# Nanobody mutations against a methylated-DNA–[protein]-cysteine S-methyltransferase

The target is a methylated-DNA–[protein]-cysteine S-methyltransferase, a DNA repair protein, from Atopobiaceae; the sequence may cover just one domain. The site spans helices and loops, with both hydrophobic and charged side chains.

Target sequence: MQPVDSNEEPVSFGGFGAWLDAYIQGDGPSSALVEVEWPEDATAFCLWVWQSLAEVPQGTTVTYGQLARKWEEERGGRMAAQAVGGALRRNPLPLVYPCHRVLGANGSITGYAGGTRFKHDLLVHENVLDHVRPSER

Starting nanobody (VHH): EVQLVESGGGLVQTGGSLRLSCTASGSISRFLIMGWYRQVPGTQYELVAGILITGVTMYEDSVKGRFTISRDNAKNTLYLQMNSLKPEDTGMYYCAGRLLGSREDSWGQGTQVTVSS

Co-folded model of the target and the binder:
């Protein structure tokens, strides 16, 4: 659908639009294409989680527990998987920082600010659910 | 596919307010992003505000603190509340969105906003 002014092409959501075009085409675009303003009150843990999301390529997933264990290996101490969920809910730029690629321990789709149905649809688009068997027929 | 229709534009004095509405012919819950563009005569289209399906919003610097984007999924309607309007905000305002899986944005036909000094 085009604007009524047929002689001028609209800029698709500014600089974010170029990222989005590539994402929809399946190109796995880099987060480096989009500037992000990190919240001033972000904890070191939140920043670490969000930056770790950038390392989860399109077509792949990780679990909340895997991220928590990675933090423990790098920083020591104990980190609850629930705390990872809290950081994901505060993600300042979803899609670009792919919190939807974080799943429960059994591959379950849990928690997403846009709703679990939309999280599922994103994962289908990314071909992640090619590896998820239907339950019963 | 999904049609978008804007309303709420008009003539308003500097410092005034308007609320734009964008009603969709189908569910807006499948848009990855929706937003408002404006075209000031003699310029290219400018993204004014956007809202991701997750509810995360983004704003052009010149409207931050004055404009608020929101949506109501039950009514299939996107809103732009515009406060403290300035003559520089004058332009044609378009509702737009990108459906998951679509190669093209969906666009409305626009609604005129004119801010008099």
């Amino acid at each position: 659908m085009q604007p009524v002014d047929s002689n001028e092409e609209p800029v698709s959501f500014g600089g974010f639009g170029a990222w989005l075009d590539a994402y929809i085409q399946g190109d796995g675009p880099s987060s480096a294409l989009v500037e992000v303003e990190w919240p001033e009150d972000a904890t070191a843990f939140c920043l670490w989680v969000w930056q770790s999301l950038a390392e989860v390529p399109q077509g792949t997933t990780v679990t909340y527990g895997q991220l928590a264990r990675k933090w423990e290996e790098e920083r020591g101490g104990r980190m609850a998987a629930q705390a990872v969920g809290g950081a994901l809910r505060r993600n300042p730029l979803p899609l670009v920082y792919p919190c939807h690629r974080v799943l429960g321990a059994n591959g379950s789709i849990t928690g997403y600010a846009g709703g679990t149905r939309f999280k599922h649809d994103l994962l289908v688009h990314e071909n992640v659910l090619d590896h998820v068997r239907p339950s019963e027929r | 596919e999904v049609q978008l229709v804007e309303s709420g534009g008009g003539l308003v004095q500097t410092g005034g307010s308007l609320r734009l509405s964008c009603t969709a012919s189908g569910s807006i819950s499948r848009f990855l992003i929706m937003g408002w563009y404006r075209q000031v005569p003699g310029t290219q289209y400018e993204l004014v505000a956007g809202i991701l399906i997750t509810g995360v919003t983004m704003y052009e610097d010149s409207v931050k603190g004055r404009f608020t984007i929101s949506r109501d999924n039950a009514k299939n309607t996107l809103y732009l509340q515009m406060n403290s309007l300035k003559p520089e905000d004058t332009g044609m305002y378009y509702c737009a969105g990108r459906l998951l899986g679509s190669r093209e944005d969906s666009w409305g036909q626009g609604t005129q906003v004119t801010v008099s000094s």

All structures and binding effects here are computed, and only experiments could confirm them. Numbering runs sequentially along each chain, with no antibody scheme. Each trial mutates the current lead, the best nanobody so far, and is compared with it.

## Arginine 30 to isoleucine

Mutating arginine 30 to isoleucine in CDR1 is predicted to boost binding greatly, and the variant becomes the current lead. Arg30 forms a salt bridge with target Asp121, whereas Ile30 has no stable partner. The nanobody repositions, and its Leu52 and Thr54 lose contact with target Phe16 and Pro94, respectively. These contacts do not explain the gain.

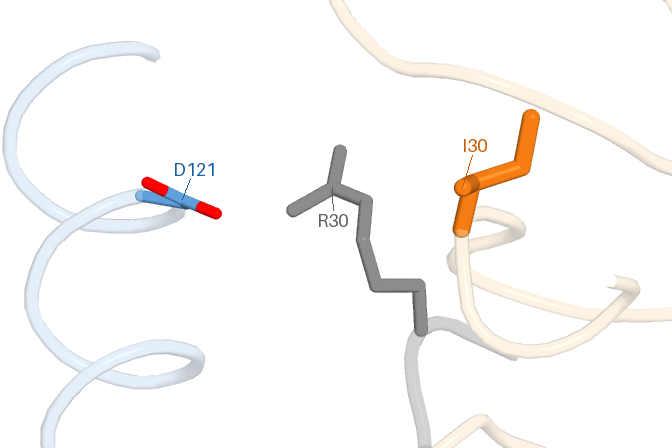
Arginine 30 (gray) to isoleucine (orange), with target Asp121 in blue. Only one of the repeated predictions is pictured each time, with dashes for its possible hydrogen bonds; the text goes by what most predictions agree on, which may be fewer bonds.

## Isoleucine 51 to asparagine and arginine 98 to tyrosine

Together, isoleucine 51 to asparagine in CDR2 and arginine 98 to tyrosine in CDR3 underperform in silico and are dropped. Neither residue at 51 contacts the target consistently. Tyr98 stays against target Ile24 and hydrogen-bonds to its backbone, but gives up Arg98's salt bridge with target Asp21, and the pose changes. The lost charge pair may be responsible, though Asn51 could also unsettle the nanobody itself.

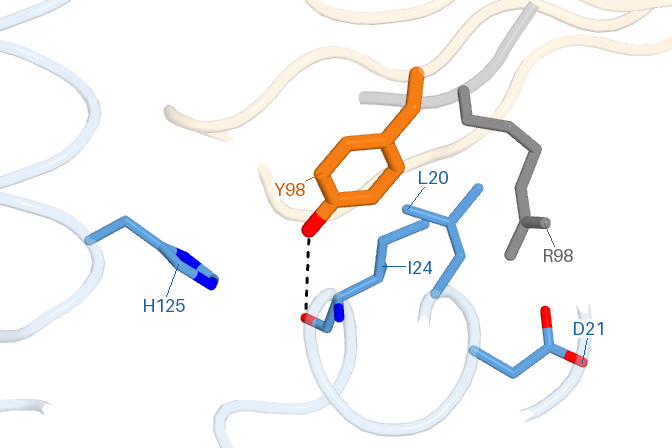
Arginine 98 to tyrosine, with target Leu20, Asp21, Ile24 and His125.

## Isoleucine 53 to valine

Isoleucine 53 to valine in CDR2 outperforms the current lead in silico and is kept. Val53 retains the contact with target Phe118 and adds Gly114, while nanobody Thr54 regains target Pro94. Being one carbon smaller may let valine draw CDR2 closer to these target loops.

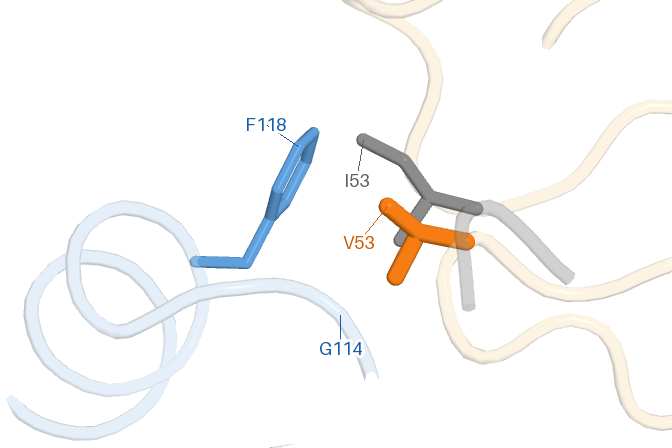
Isoleucine 53 to valine, with target Gly114 and Phe118.

## Threonine 57 to proline and methionine 58 to valine

Combining threonine 57 to proline with methionine 58 to valine in CDR2 is predicted to boost binding, so both carry forward. Position 57 only grazes the target near Phe13, before and after. Val58 rests against target Phe13 and Phe16, as Met58 does. With contacts so similar, a stiffer backbone is a possible explanation, but neither mutation can be credited alone.

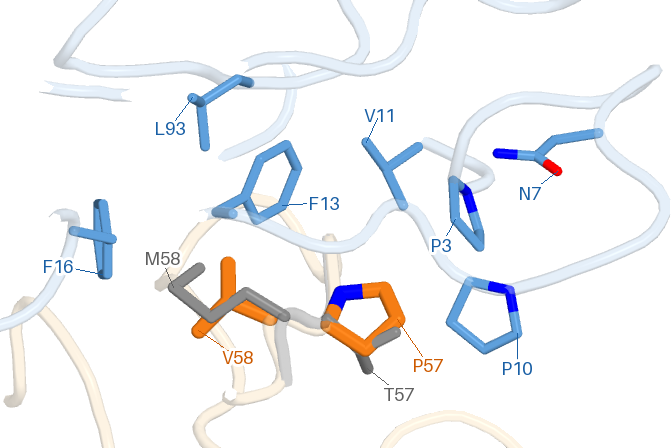
Threonine 57 to proline and methionine 58 to valine, with target residues including Pro10, Val11, Phe13 and Phe16.

## Leucine 32 to asparagine

Leucine 32 to asparagine in CDR1 is predicted to diminish binding sharply and is rejected. Leu32 lies against target Ile24, Leu95 and Phe118; Asn32 keeps only Phe118. The nanobody moves, exchanging several other contacts. A polar amide probably suits this hydrophobic cluster poorly, despite being close to leucine in size.

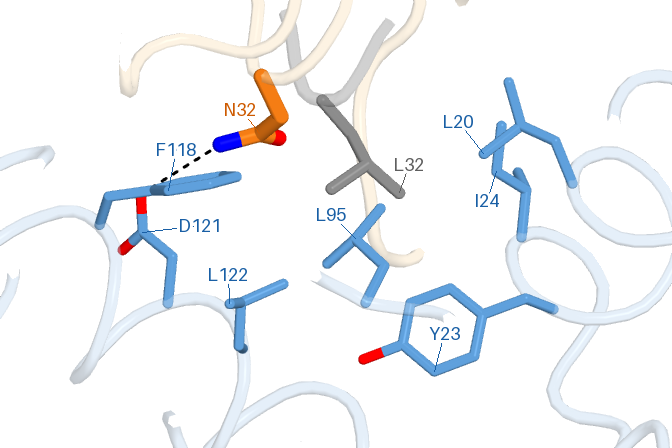
Leucine 32 to asparagine, with target residues including Ile24, Leu95 and Phe118.

## Leucine 99 to alanine

Leucine 99 to alanine in CDR3 leaves predicted binding about the same, and the current lead stays. Both side chains merely brush target Ile24, so shortening this one probably removes little, although a few contacts change elsewhere.

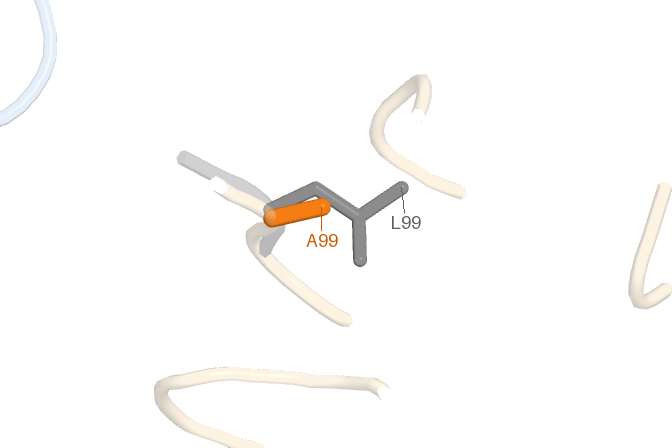
Leucine 99 to alanine, with no target residue close enough to draw.

## Glycine 101 to leucine

With glycine 101 to leucine in CDR3, the variant roughly ties the current lead in silico and is not adopted. Gly101 skims target Ile24 and His125, whereas Leu101 settles against Asp121, Val124 and His125. The accompanying change in pose may offset the added packing.

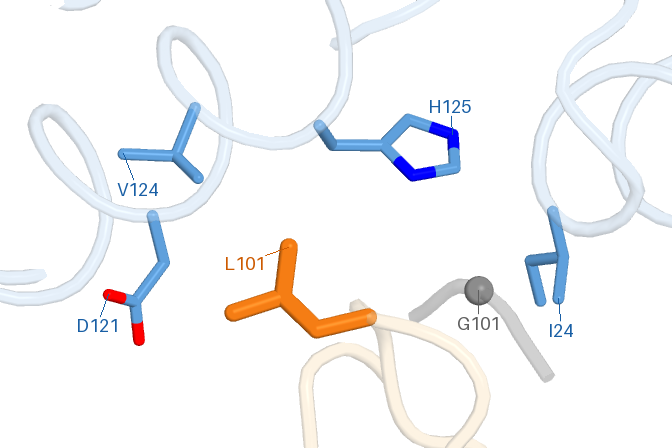
Glycine 101 to leucine, with target Ile24, Asp121, Val124 and His125.

## Leucine 52 to isoleucine and glutamate 104 to proline

The variant pairing leucine 52 to isoleucine in CDR2 with glutamate 104 to proline in CDR3 outperforms in silico and becomes the current lead. Leu52 touches only target Pro94, while Ile52 also reaches Phe16 and Leu95. Position 104 makes no lasting target contact in either form. Isoleucine's branching may fit this hydrophobic patch better, and proline may stiffen CDR3; their contributions are not separated.

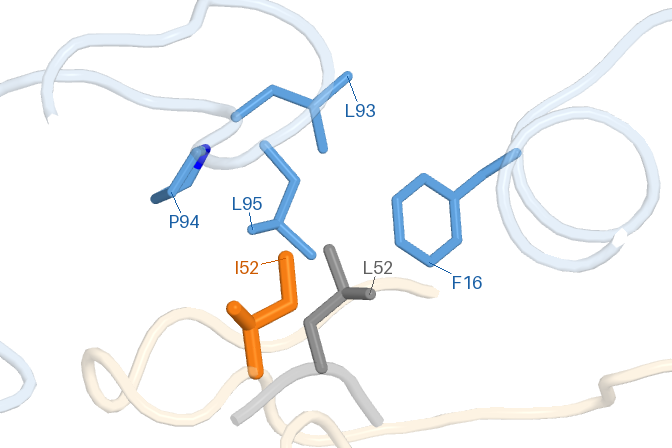
Leucine 52 to isoleucine, with target Phe16, Leu93, Pro94 and Leu95.

## Leucine 32 to glycine

Leucine 32 to glycine underperforms in silico and is discarded. Gly32 loses target Ile24 and Leu95 and scarcely reaches Phe118. In the altered pose, nanobody Leu99 meets target Tyr23, Ile24 and Leu95, but nanobody Ile52 loses target Phe16 and Leu95. Leu99 seems to compensate only partly for the missing hydrophobic side chain.

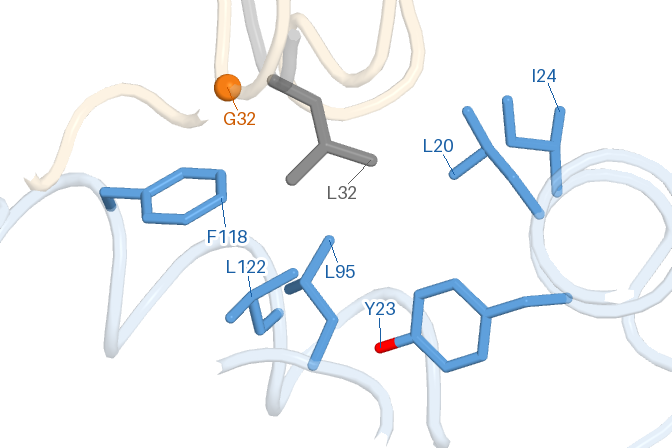
Leucine 32 to glycine, with target residues including Tyr23, Ile24, Leu95 and Phe118.

## Leucine 99 to alanine on the updated lead

On this newer background, leucine 99 to alanine is again neutral in silico and is left out. Either residue only grazes target Ile24, suggesting that Leu99 contributes little while nanobody Leu32 is in place.

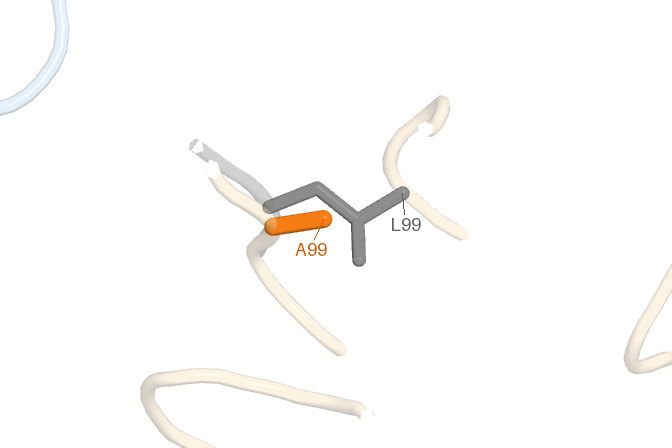
Leucine 99 to alanine, with no target residue within drawing range.

## Methionine 34 to leucine

Methionine 34 to leucine in CDR1 makes no appreciable difference to predicted binding and is not kept. Neither side chain engages the target steadily, consistent with a position that usually faces the nanobody's core.

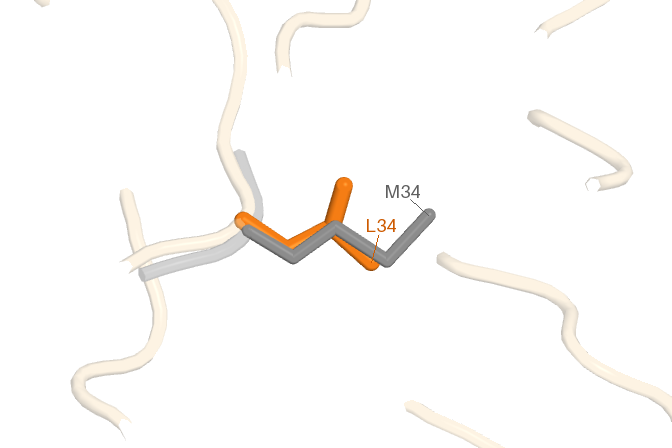
Methionine 34 to leucine, with no target residue near enough to show.

## Glycine 101 to leucine on the updated lead

Repeating glycine 101 to leucine leaves predicted binding essentially level, so glycine remains. Gly101 now has no persistent contact, and Leu101 again reaches target Asp121, Val124 and His125 as the nanobody moves. More contact does not necessarily mean a better design.

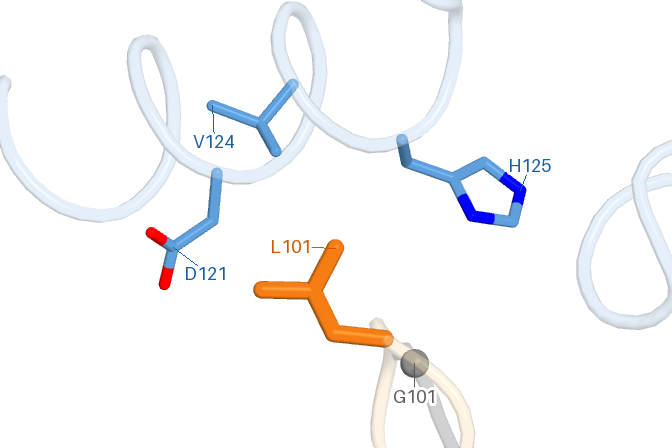
Glycine 101 to leucine, with target Asp121, Val124 and His125.

## Isoleucine 52 to serine and threonine 54 to valine

Changing isoleucine 52 to serine and threonine 54 to valine in CDR2 is predicted to diminish binding greatly; neither is retained. Ser52 loses target Phe16 and Leu95 and hardly reaches Pro94, while Val54 preserves threonine's contacts with target Pro94, Tyr112 and Ala113. Nanobody Leu100 also loses target Asp121. Lost hydrophobic packing at 52 is the likelier cause, though the trial does not isolate it.

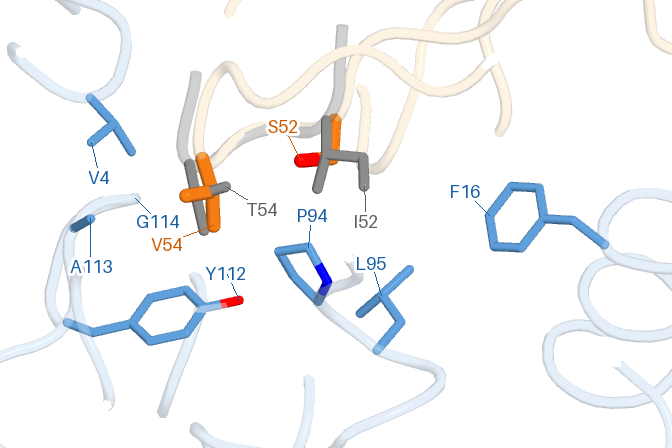
Isoleucine 52 to serine and threonine 54 to valine, with target residues including Phe16, Pro94, Leu95, Tyr112 and Ala113.

## Leucine 100 to lysine

Leucine 100 to lysine in CDR3 underperforms by a wide margin in silico and is rejected. Leu100 sits against target Asp121, Leu122 and His125. Lysine might seem a natural partner for that aspartate, but the variant cannot be placed reliably, so its contacts are unknown. Burying a charge here may be too costly.

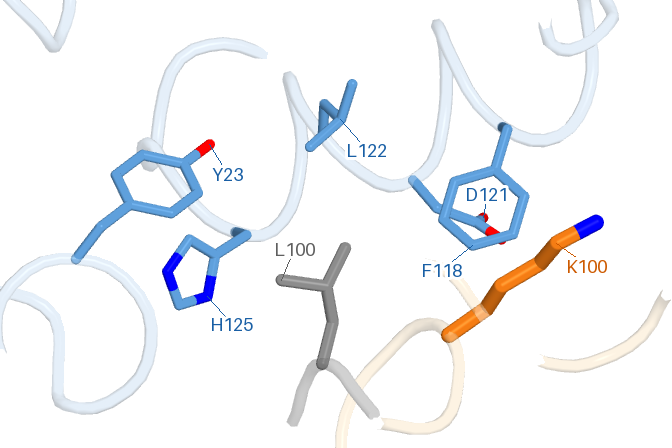
Leucine 100 to lysine, with the variant overlaid on the earlier pose beside target residues including Asp121, Leu122 and His125.

## Leucine 32 to tyrosine and leucine 100 to phenylalanine

Introducing leucine 32 to tyrosine alongside leucine 100 to phenylalanine is predicted to diminish binding, so both leucines stay. Tyr32 keeps target Leu95 and Phe118 but trades Ile24 for Leu122. Phe100 adds target Tyr23 and Ile24 to leucine's contacts. The pose changes, and nanobody Ile52, Thr54 and Val56 each lose a contact. One or both rings may be too bulky to leave CDR2 well seated.

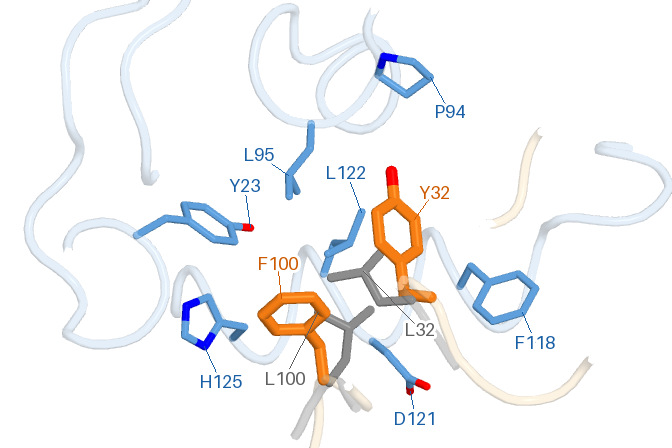
Leucine 32 to tyrosine and leucine 100 to phenylalanine, with the old nanobody overlaid on the new pose near target Tyr23, Leu95, Phe118, Leu122 and His125.

## Leucine 100 to asparagine

In silico, leucine 100 to asparagine underperforms heavily and is dropped. Packing against target Asp121, Leu122 and His125 gives way to a backbone hydrogen bond with His125 as the nanobody repositions. As with lysine, the result suggests that this spot prefers a nonpolar side chain.

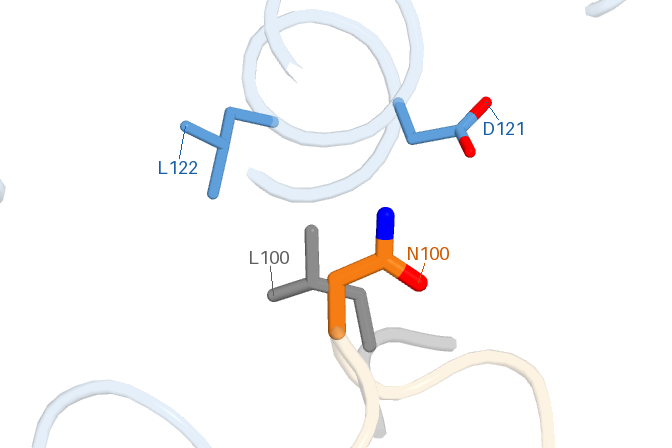
Leucine 100 to asparagine, with the old nanobody overlaid on the new pose beside target Asp121 and Leu122.

## The resulting design and what the target favors

The best design carries arginine 30 to isoleucine, leucine 52 to isoleucine, isoleucine 53 to valine, threonine 57 to proline, methionine 58 to valine and glutamate 104 to proline. It far outperforms the starting nanobody in silico, and its interface is predicted with confidence.

Final sequence: EVQLVESGGGLVQTGGSLRLSCTASGSISIFLIMGWYRQVPGTQYELVAGIIVTGVPVYEDSVKGRFTISRDNAKNTLYLQMNSLKPEDTGMYYCAGRLLGSRPDSWGQGTQVTVSS

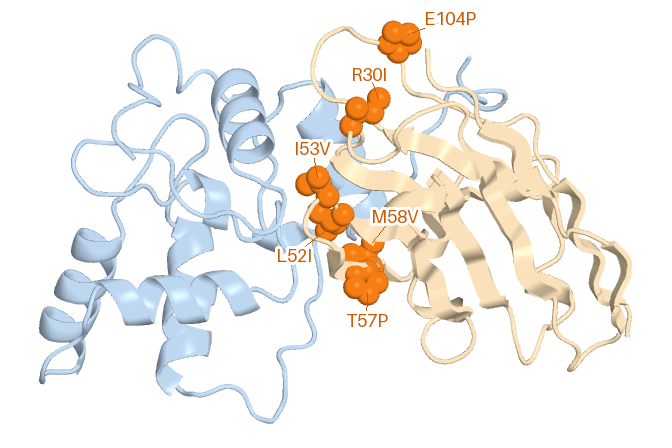
The final complex, with the target pale blue, the nanobody pale orange and side chains that differ from the start as orange spheres.

The predictions favor medium-sized aliphatic side chains on a largely hydrophobic site. Nanobody Leu32 covers target Ile24, Leu95 and Phe118, while nanobody Leu100 lies against target Asp121, Leu122 and His125. CDR2 does best with compact, branched residues: Ile52 against target Phe16, Pro94 and Leu95, Val53 against target Gly114 and Phe118, and Val58 against target Phe16. Nanobody Arg98 appears worth keeping for its salt bridge with target Asp21. The evidence for positions 52, 58 and 98 comes only from paired mutations. Isoleucine is strongly favored over arginine at 30, for reasons the contacts do not reveal.

The predictions argue against polar or charged replacements for Leu100, asparagine or glycine at 32, aromatic rings at both positions together, and probably serine at 52. Leucine at 34 or 101 and alanine at 99 offer no expected gain.